Biochemist: The target is a response regulator from Bacillales, possibly a single domain: MNLTIKSNKLVIIKRDRILFIPLNEIFNFERFNQKTYIQTYNEEIHIRDSLKYLETILPEQFKRTHRSFIINTEHVRELKVLNNNTYEAFLPGDNQALVNRELIKLVL

The starting binder is a nanobody, numbered sequentially along its chain: QVQLQESGGGLVMTGGSLRLSCAVSGRTFDLNLYAWFRQAPGKEREFVSGMSWFYEVSYSADSVKDRFTISRDKTKNTVYLQMNSLKPEDTAVYYCAASSSREFGLVRDERGYDYWGQGTQVTVSS

Here is the predicted structure of the unmutated complex.
């Protein structure tokens, strides 16, 4: 239990520090090669917890839009067609994420 | 540490088809981006088609999007470019490229790739 939500912050307990990240500063979570990358206002944070687990603890503005992405829908600036099955979601700080066509209603 | 070797180029008539192969060897477990670029004589190298393995997406440049398809066979560790309805304008040296980059926005950008093949010539005649 190194990952929890408290007082509108994602609390991450690491070996040598504890991070308190306001939820409104989180743009997305990206799953890549057995690591989860958290894109925030100030930095990229790495955790090993799955997107499936994160879905169980994150509040409603966070949507699983792709097998590799959870996005904070409050920060989406634009959706652009990438191909027949996928949109690109553009978030602040040149952050981009993927949205399956069948899941676009979660962002709208 | 990663090696790419293209094959399957050659001479083909306008309207014909050709499949390029790119054998990928070495430390390949974390490779994510794969692409084909091409360079015609006297021109800059340009993006043709690319994919992200882990994100399971692909797309092609507008000039080829209904004619060319990139794919990967994980079992053979080989990347393909299927080229249909070939035109003289498609004449070029075709290069396979790969990287472990997560930056999906770089899939069309030469800067997104660490590993490159030697190229294979495709010539489309009338």
């Amino acid at each position: 239990m190194n990952l929890t939500i408290k007082s509108n912050k994602l609390v991450i307990i690491k070996r040598d520090r504890i991070l308190f990240i306001p939820l409104n500063e989180i743009f997305n979570f990206e799953r890549f090669n057995q690591k989860t990358y958290i894109q925030t206002y100030n930095e990229e944070i790495h955790i090993r917890d799955s997107l499936k687990y994160l879905e169980t603890i994150l509040p409603e503005q966070f949507k699983r839009t792709h097998r590799s992405f959870i996005i904070n829908t409050e920060h989406v600036r634009e959706l652009k067609v990438l191909n027949n099955n996928t949109y690109e979601a553009f978030l602040p700080g040149d952050n981009q994420a993927l949205v399956n066509r069948e899941l676009i209603k979660l962002v709208l | 540490q990663v090696q790419l070797q293209e094959s399957g180029g050659g001479l083909v008539m306008t309207g014909g088809s050709l499949r390029l192969s790119c054998a990928v060897s070495g430390r390949t477990f974390d490779l994510n981006l794969y692409a084909w670029f091409r360079q015609a004589p006297g021109k800059e190298r340009e993006f043709v088609s690319g994919m992200s393995w882990f994100y399971e997406v692909s797309y092609s440049a507008d000039s080829v999007k209904d004619r060319f398809t990139i794919s990967r066979d994980k079992t053979k560790n080989t990347v393909y470019l299927q080229m249909n309805s070939l035109k003289p304008e498609d004449t070029a040296v075709y290069y396979c490229a790969a990287s472990s980059s997560r930056e999906f926005g770089l899939v069309r950008d030469e800067r997104g790739y660490d590993y490159w093949g030697q190229g294979t010539q495709v010539t489309v005649s009338s």

Where do they meet?

Structural biologist: CDR2 and CDR3, with a little of CDR1, cover target strands and loops bearing hydrophobic Phe32, Phe69, Leu82 and Leu98 and charged Glu30, Glu44, Arg67, Glu88 and Asp94. Every structure and binding effect here is computed, not measured.

Biochemist: Ser100 in CDR3 grazes target Phe32. What does S100K do?

Structural biologist: It ranks level with the start, which remains the working design. Lysine also just brushes Phe32, gaining no partner for its charge.

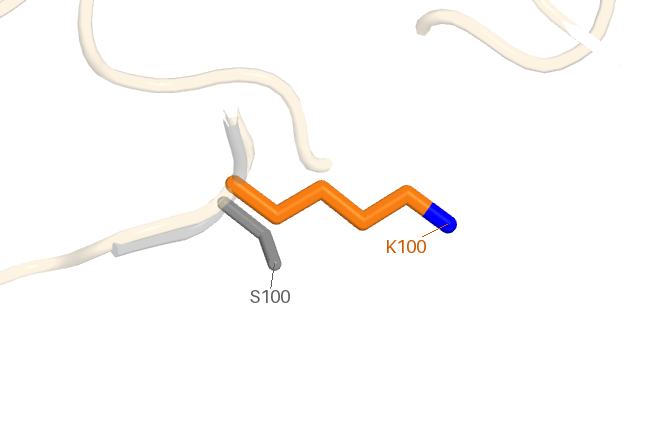
S100K, with no target residue near enough to draw; close-ups show old side chains gray, new ones orange and target residues blue. The close-ups each come from a single predicted structure, whose polar contacts are dashed; the discussion ignores those that don't recur across predictions.

Biochemist: Glu56 in CDR2 forms a salt bridge with target Arg67. What about E56L?

Structural biologist: No change is expected. Leucine lies against Arg67 without the bridge, suggesting that the charge pair contributes little.

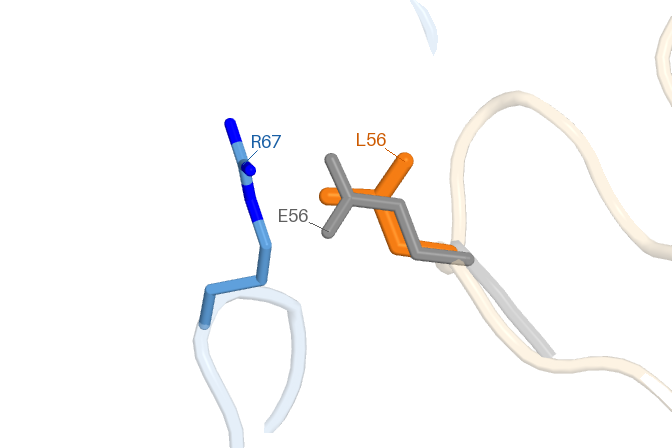
E56L beside target Arg67.

Biochemist: Suppose E56F replaces that glutamate while Y59S removes the CDR2 tyrosine resting on target Leu82?

Structural biologist: The candidate underperforms in silico and cannot be placed reliably. A bulky ring at 56 or lost cover for Leu82 could be responsible.

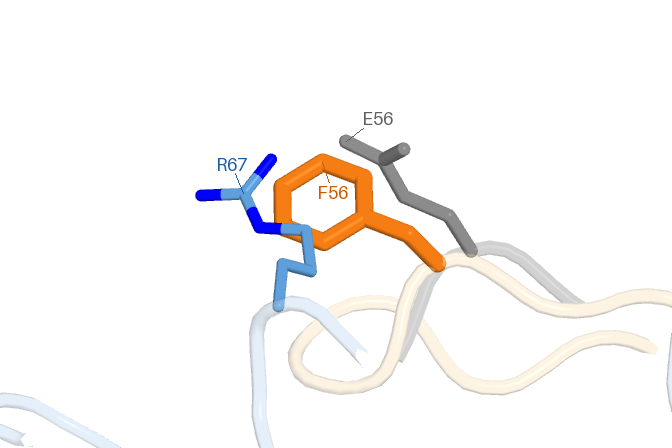
E56F near target Arg67.

Biochemist: Val107 in CDR3 has no lasting contact with the target. How does V107M fare?

Structural biologist: It ranks higher and becomes the working design. Methionine makes no steady contact either, but binder Phe104 leaves target Leu82 for Phe69, Gln96 and Ala97. The benefit may be indirect, through the loop's shape.

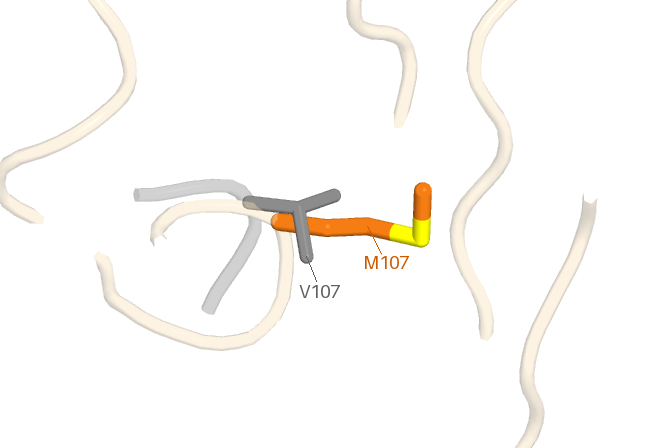
V107M, with no target residue near enough to draw.

Biochemist: And E56G, removing the side chain paired with target Arg67?

Structural biologist: The ranking holds steady, so Glu56 stays. Glycine hardly reaches Arg67, which suggests that even the packing there is dispensable.

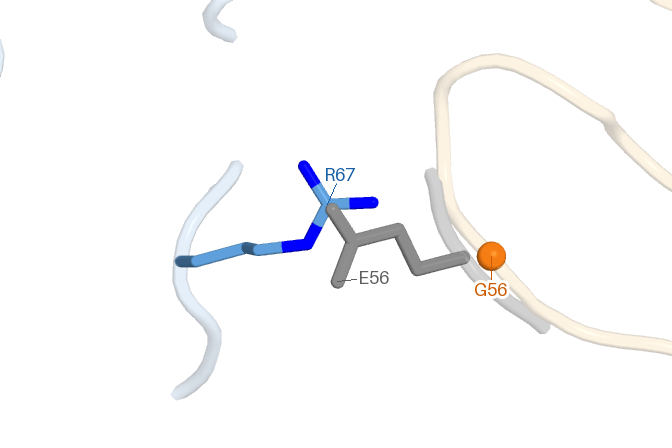
E56G beside target Arg67.

Biochemist: Phe54 in CDR2 leans on target Phe32, and its backbone hydrogen-bonds to Arg67. What happens with F54E?

Structural biologist: It performs about equally in silico and isn't retained. Glutamate preserves both interactions, so the ring seems unnecessary.

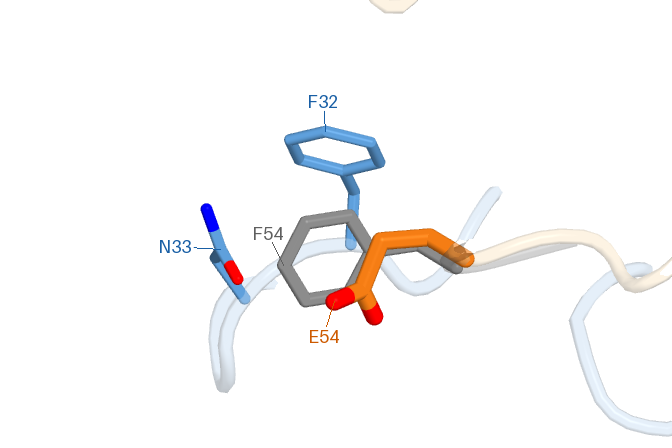
F54E with target Phe32 and Asn33.

Biochemist: Asp30 in CDR1 only skims target Asn33. What about D30L?

Structural biologist: It is expected to hurt badly, and the model finds no dependable binding position. So slight a contact doesn't explain that; perhaps aspartate supports the loop's conformation.

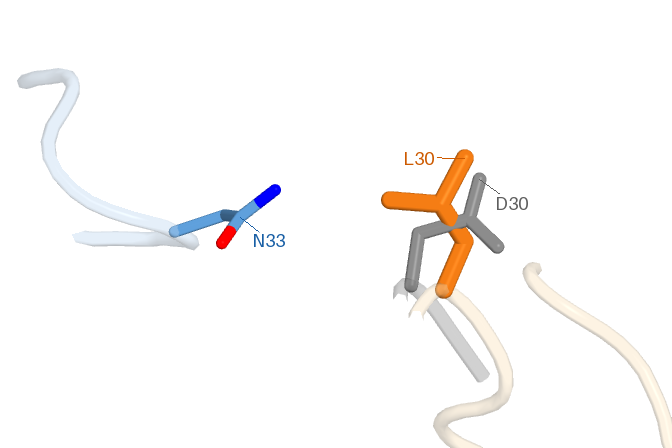
D30L near target Asn33.

Biochemist: E56D shortens the acid that pairs with target Arg67. Does that matter?

Structural biologist: The predicted effect is negligible, and the working design stands. Aspartate loses the bridge and scarcely meets Arg67, again suggesting that pairing is optional.

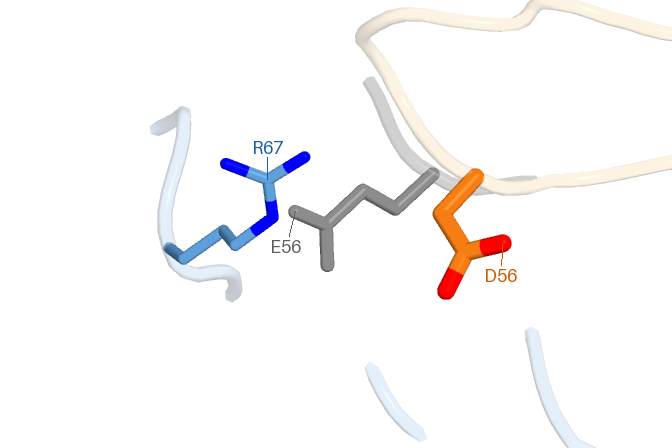
E56D beside target Arg67.

Biochemist: Val57 in CDR2 sits against target Leu82, Thr86 and Leu98. What does V57G do?

Structural biologist: It ranks far lower, with no trustworthy placement. Glycine probably leaves that largely hydrophobic patch uncovered, and may loosen the loop too.

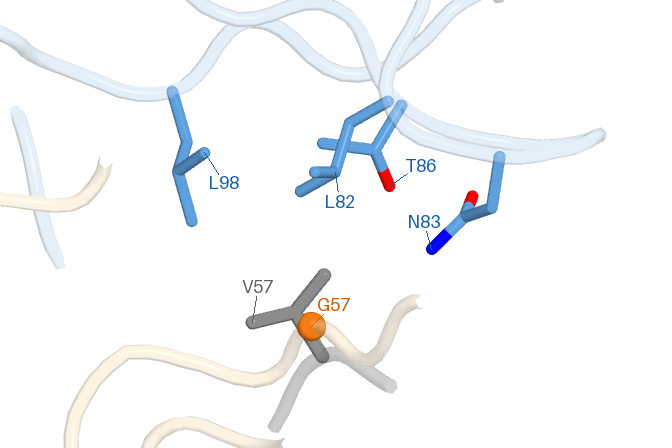
V57G with target Leu82, Asn83, Thr86 and Leu98.

Biochemist: And Y59F, on the ring lying against target Leu82?

Structural biologist: The two rank alike, and tyrosine stays. Phenylalanine keeps the Leu82 contact, so the hydroxyl appears to add little.

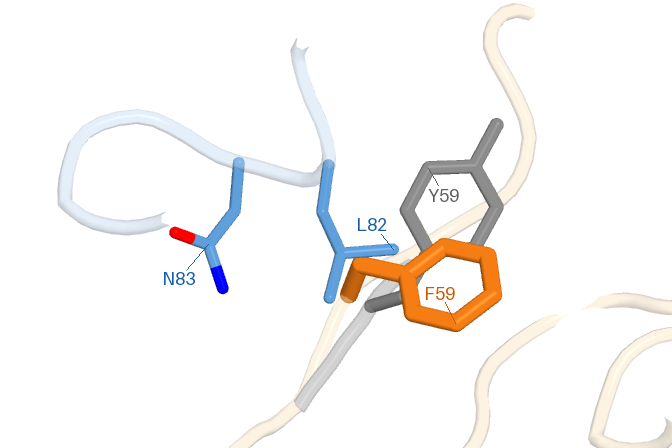
Y59F with target Leu82 and Asn83.

Biochemist: Take D30G, F54L and Y55L together. Asp30 skims target Asn33, and Phe54 meets Phe32 and Arg67. Tyr55 in CDR2 contacts target Glu30, Phe32, Ser68, Phe69 and Leu98, hydrogen-bonding to Glu30 and, through a backbone bond, His66.

Structural biologist: That is expected to be a much weaker binder, and its position is uncertain. Losing the well-surrounded ring at 55 is a plausible cause, but so is losing Asp30; the edits can't be separated.

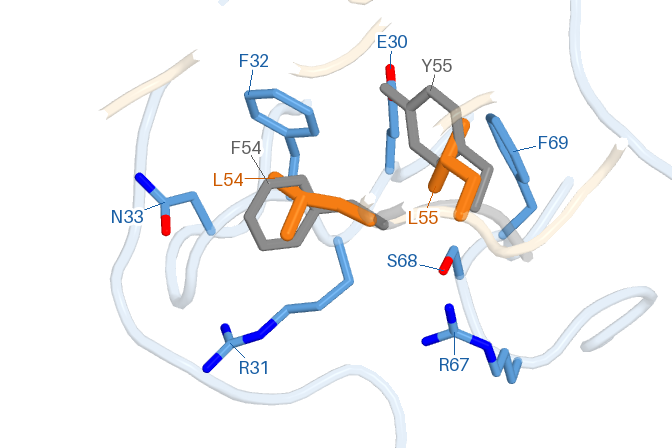
Y55L and F54L with target Glu30, Phe32, Arg67, Ser68 and Phe69.

Biochemist: What about Y55F alone, removing the hydroxyl that bonds to target Glu30?

Structural biologist: It outperforms the working design in silico and replaces it. The Glu30 hydrogen bond goes, while the ring's packing and the His66 bond remain. Possibly the hydroxyl costs more to strip of water than its bond repays.

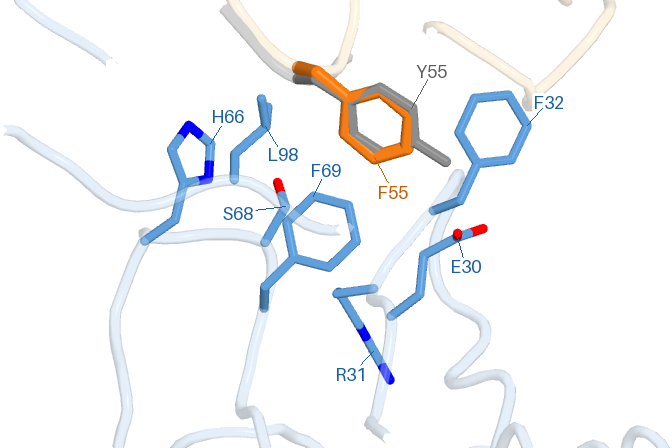
Y55F with target Glu30, Phe32, His66, Ser68, Phe69 and Leu98.

Biochemist: In CDR3, Gly105 lightly touches target Glu88 and Gln96, and Arg108 forms a salt bridge with Glu88. How do G105S and R108M fare together?

Structural biologist: They rank lower. Serine just brushes Gln96, methionine finds no steady partner, and binder Phe55 loses target Leu98. Binder Arg102 and Phe104 gain backbone hydrogen bonds to Gln96, but these may not offset the missing salt bridge. Neither edit is isolated.

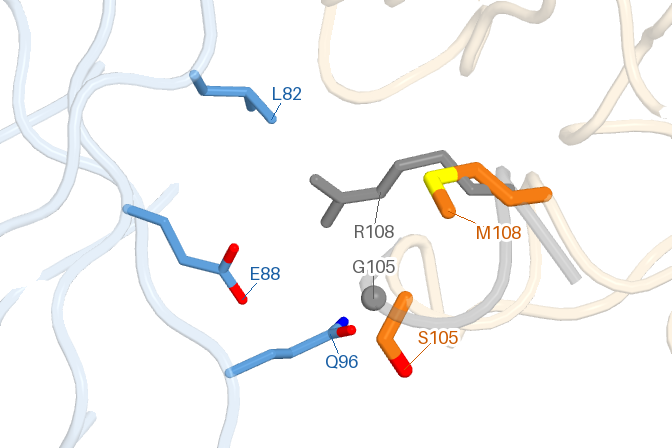
R108M and G105S with target Leu82, Glu88 and Gln96.

Biochemist: Phe104 in CDR3 nestles among target Phe69, Gln96, Ala97 and Leu98. And F104Y?

Structural biologist: It underperforms severely in silico, leaving no reliable model of the complex. That mostly hydrophobic niche probably lacks room or a partner for a hydroxyl.

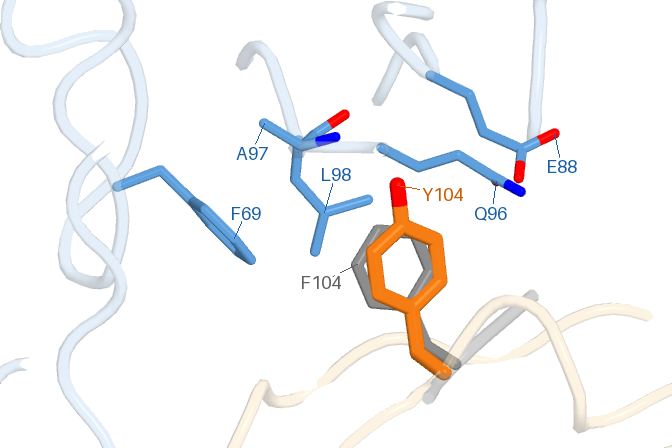
F104Y with target Phe69, Glu88, Gln96, Ala97 and Leu98.

Biochemist: Glu103 in CDR3 has no stable target contact, while Gly105 grazes Glu88 and Gln96. What do E103Y and G105R do?

Structural biologist: The pair is expected to help and joins the working design. Tyr103 merely skims target Glu44 and Gln96. Arg105 forms a salt bridge with target Glu88, hydrogen-bonds to the Ala89 and Asn95 backbones, and lies along Phe90 and Gln96.

Binder Arg102 and Phe104 gain backbone bonds to Gln96, Phe104 trades target Ala97 for Glu88, and Phe55 loses Leu98. Arginine looks well suited to this acidic edge, though the edits share the credit.

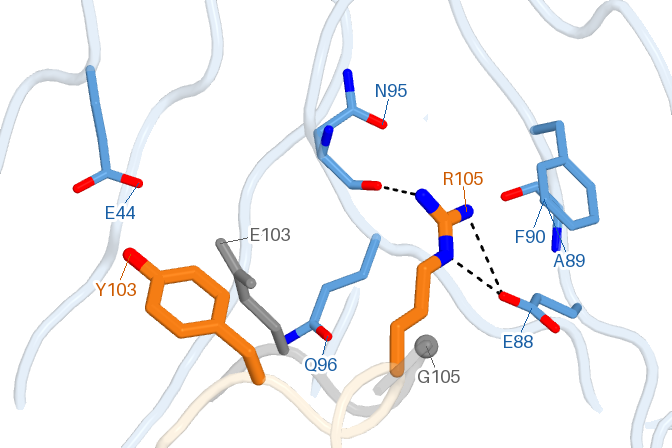
G105R and E103Y with target Glu44, Glu88, Ala89, Phe90, Asn95 and Gln96.

Biochemist: Consider E56Q, S101A and R102N. Glu56 pairs with target Arg67, and Ser101 has no steady contact. Arg102 in CDR3 forms salt bridges with target Glu30 and Glu44, rests against Phe32 and Tyr37, and has that Gln96 bond.

Structural biologist: This candidate ranks far lower and has no convincing placement. Since 56 tolerates several substitutions, I suspect R102N: asparagine is too short and uncharged to bridge those acids. That remains an inference from a combined change.

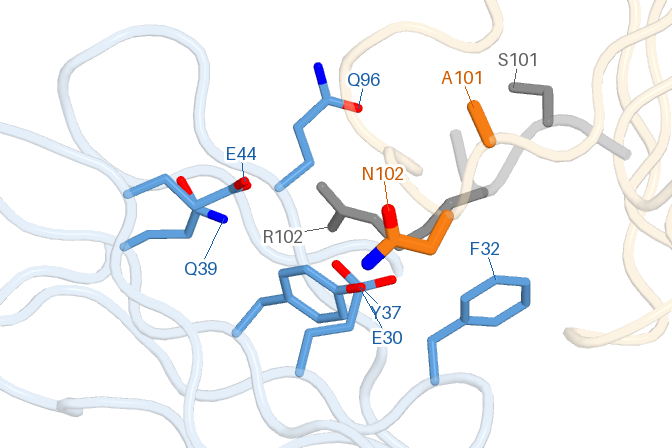
R102N and S101A with target Glu30, Phe32, Tyr37, Glu44 and Gln96.

Biochemist: What about F55Y with Y103R? Phe55 contacts target Glu30, Phe32, His66, Ser68 and Phe69, while Tyr103 skims Glu44 and Gln96.

Structural biologist: A weaker binder is expected. Tyr55 regains the Glu30 hydrogen bond but loses the His66 one. Arg103 forms a salt bridge with target Asp94 and lies against Gln96, and binder Phe104 recovers target Ala97. The decline fits the earlier preference for phenylalanine at 55, although Arg103 could contribute.

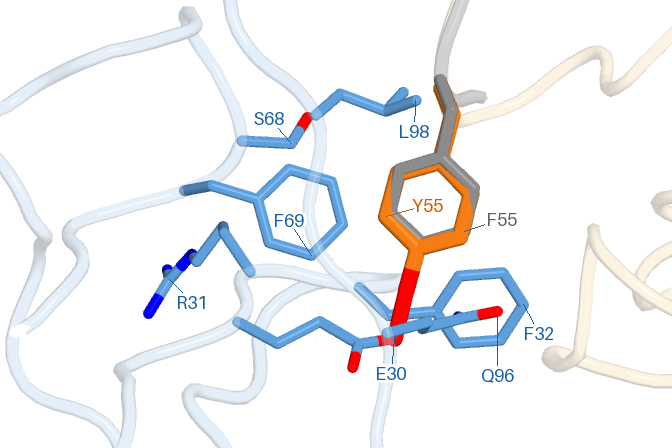
F55Y with target Glu30, Phe32, Ser68, Phe69 and Leu98.

Biochemist: And F29D, F54E and Y103D? Phe29 in CDR1 has no lasting target contact, Phe54 meets target Phe32 and Arg67, and Tyr103 skims Glu44 and Gln96.

Structural biologist: Together they rank higher, making this the working design. Asp29 has no steady contact, Glu54 keeps its predecessor's interactions, and Asp103 just brushes Gln96. Binder Arg105 shifts its salt bridge from target Glu88 to Asp94, leaving Ala89 and Phe90 and settling against Asn95. That shift may help, but the contacts don't clearly explain the gain, and F54E alone was neutral earlier.

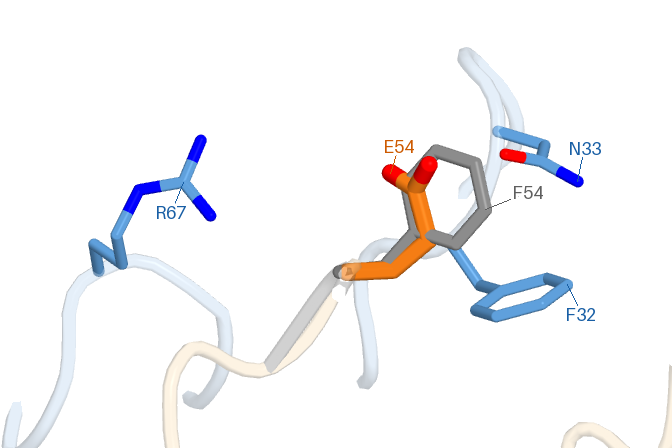
F54E with target Phe32, Asn33 and Arg67.

Biochemist: Which design comes out best overall?

Structural biologist: That one, carrying F29D, F54E, Y55F, E103D, G105R and V107M relative to the start. It ranks far higher than the starting nanobody, with a confidently predicted interface: QVQLQESGGGLVMTGGSLRLSCAVSGRTDDLNLYAWFRQAPGKEREFVSGMSWEFEVSYSADSVKDRFTISRDKTKNTVYLQMNSLKPEDTAVYYCAASSSRDFRLMRDERGYDYWGQGTQVTVSS

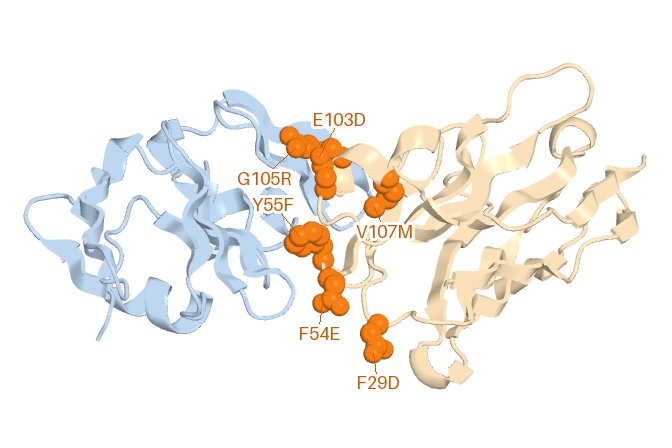
The final complex, with the target pale blue, the binder pale orange and side chains that differ from the start as orange spheres.

Biochemist: So what does this target want from a binder?

Structural biologist: The predictions favor a hydrophobic center with arginines reaching the surrounding acids. Phenylalanine is preferred over tyrosine both at binder 55, against target Phe32 and Phe69, and at 104, against Phe69 and Leu98. Val57 covers target Thr86 and Leu98, and either ring suits 59, on Leu82.

Arg102 pairs with target Glu30 and Glu44, and Arg105 with Glu88 or Asp94, though their support comes from combined edits. Methionine at 107 is favored, apparently indirectly. Binder positions 54, 56 and 100 look more forgiving.

The predictions argue against hydroxyls on the central rings, glycine at 57, and replacing binder Asp30 despite its slight contact. Removing Arg102 or Arg108 also looks risky, and an added hydrogen bond or salt bridge does not by itself ensure a higher rank.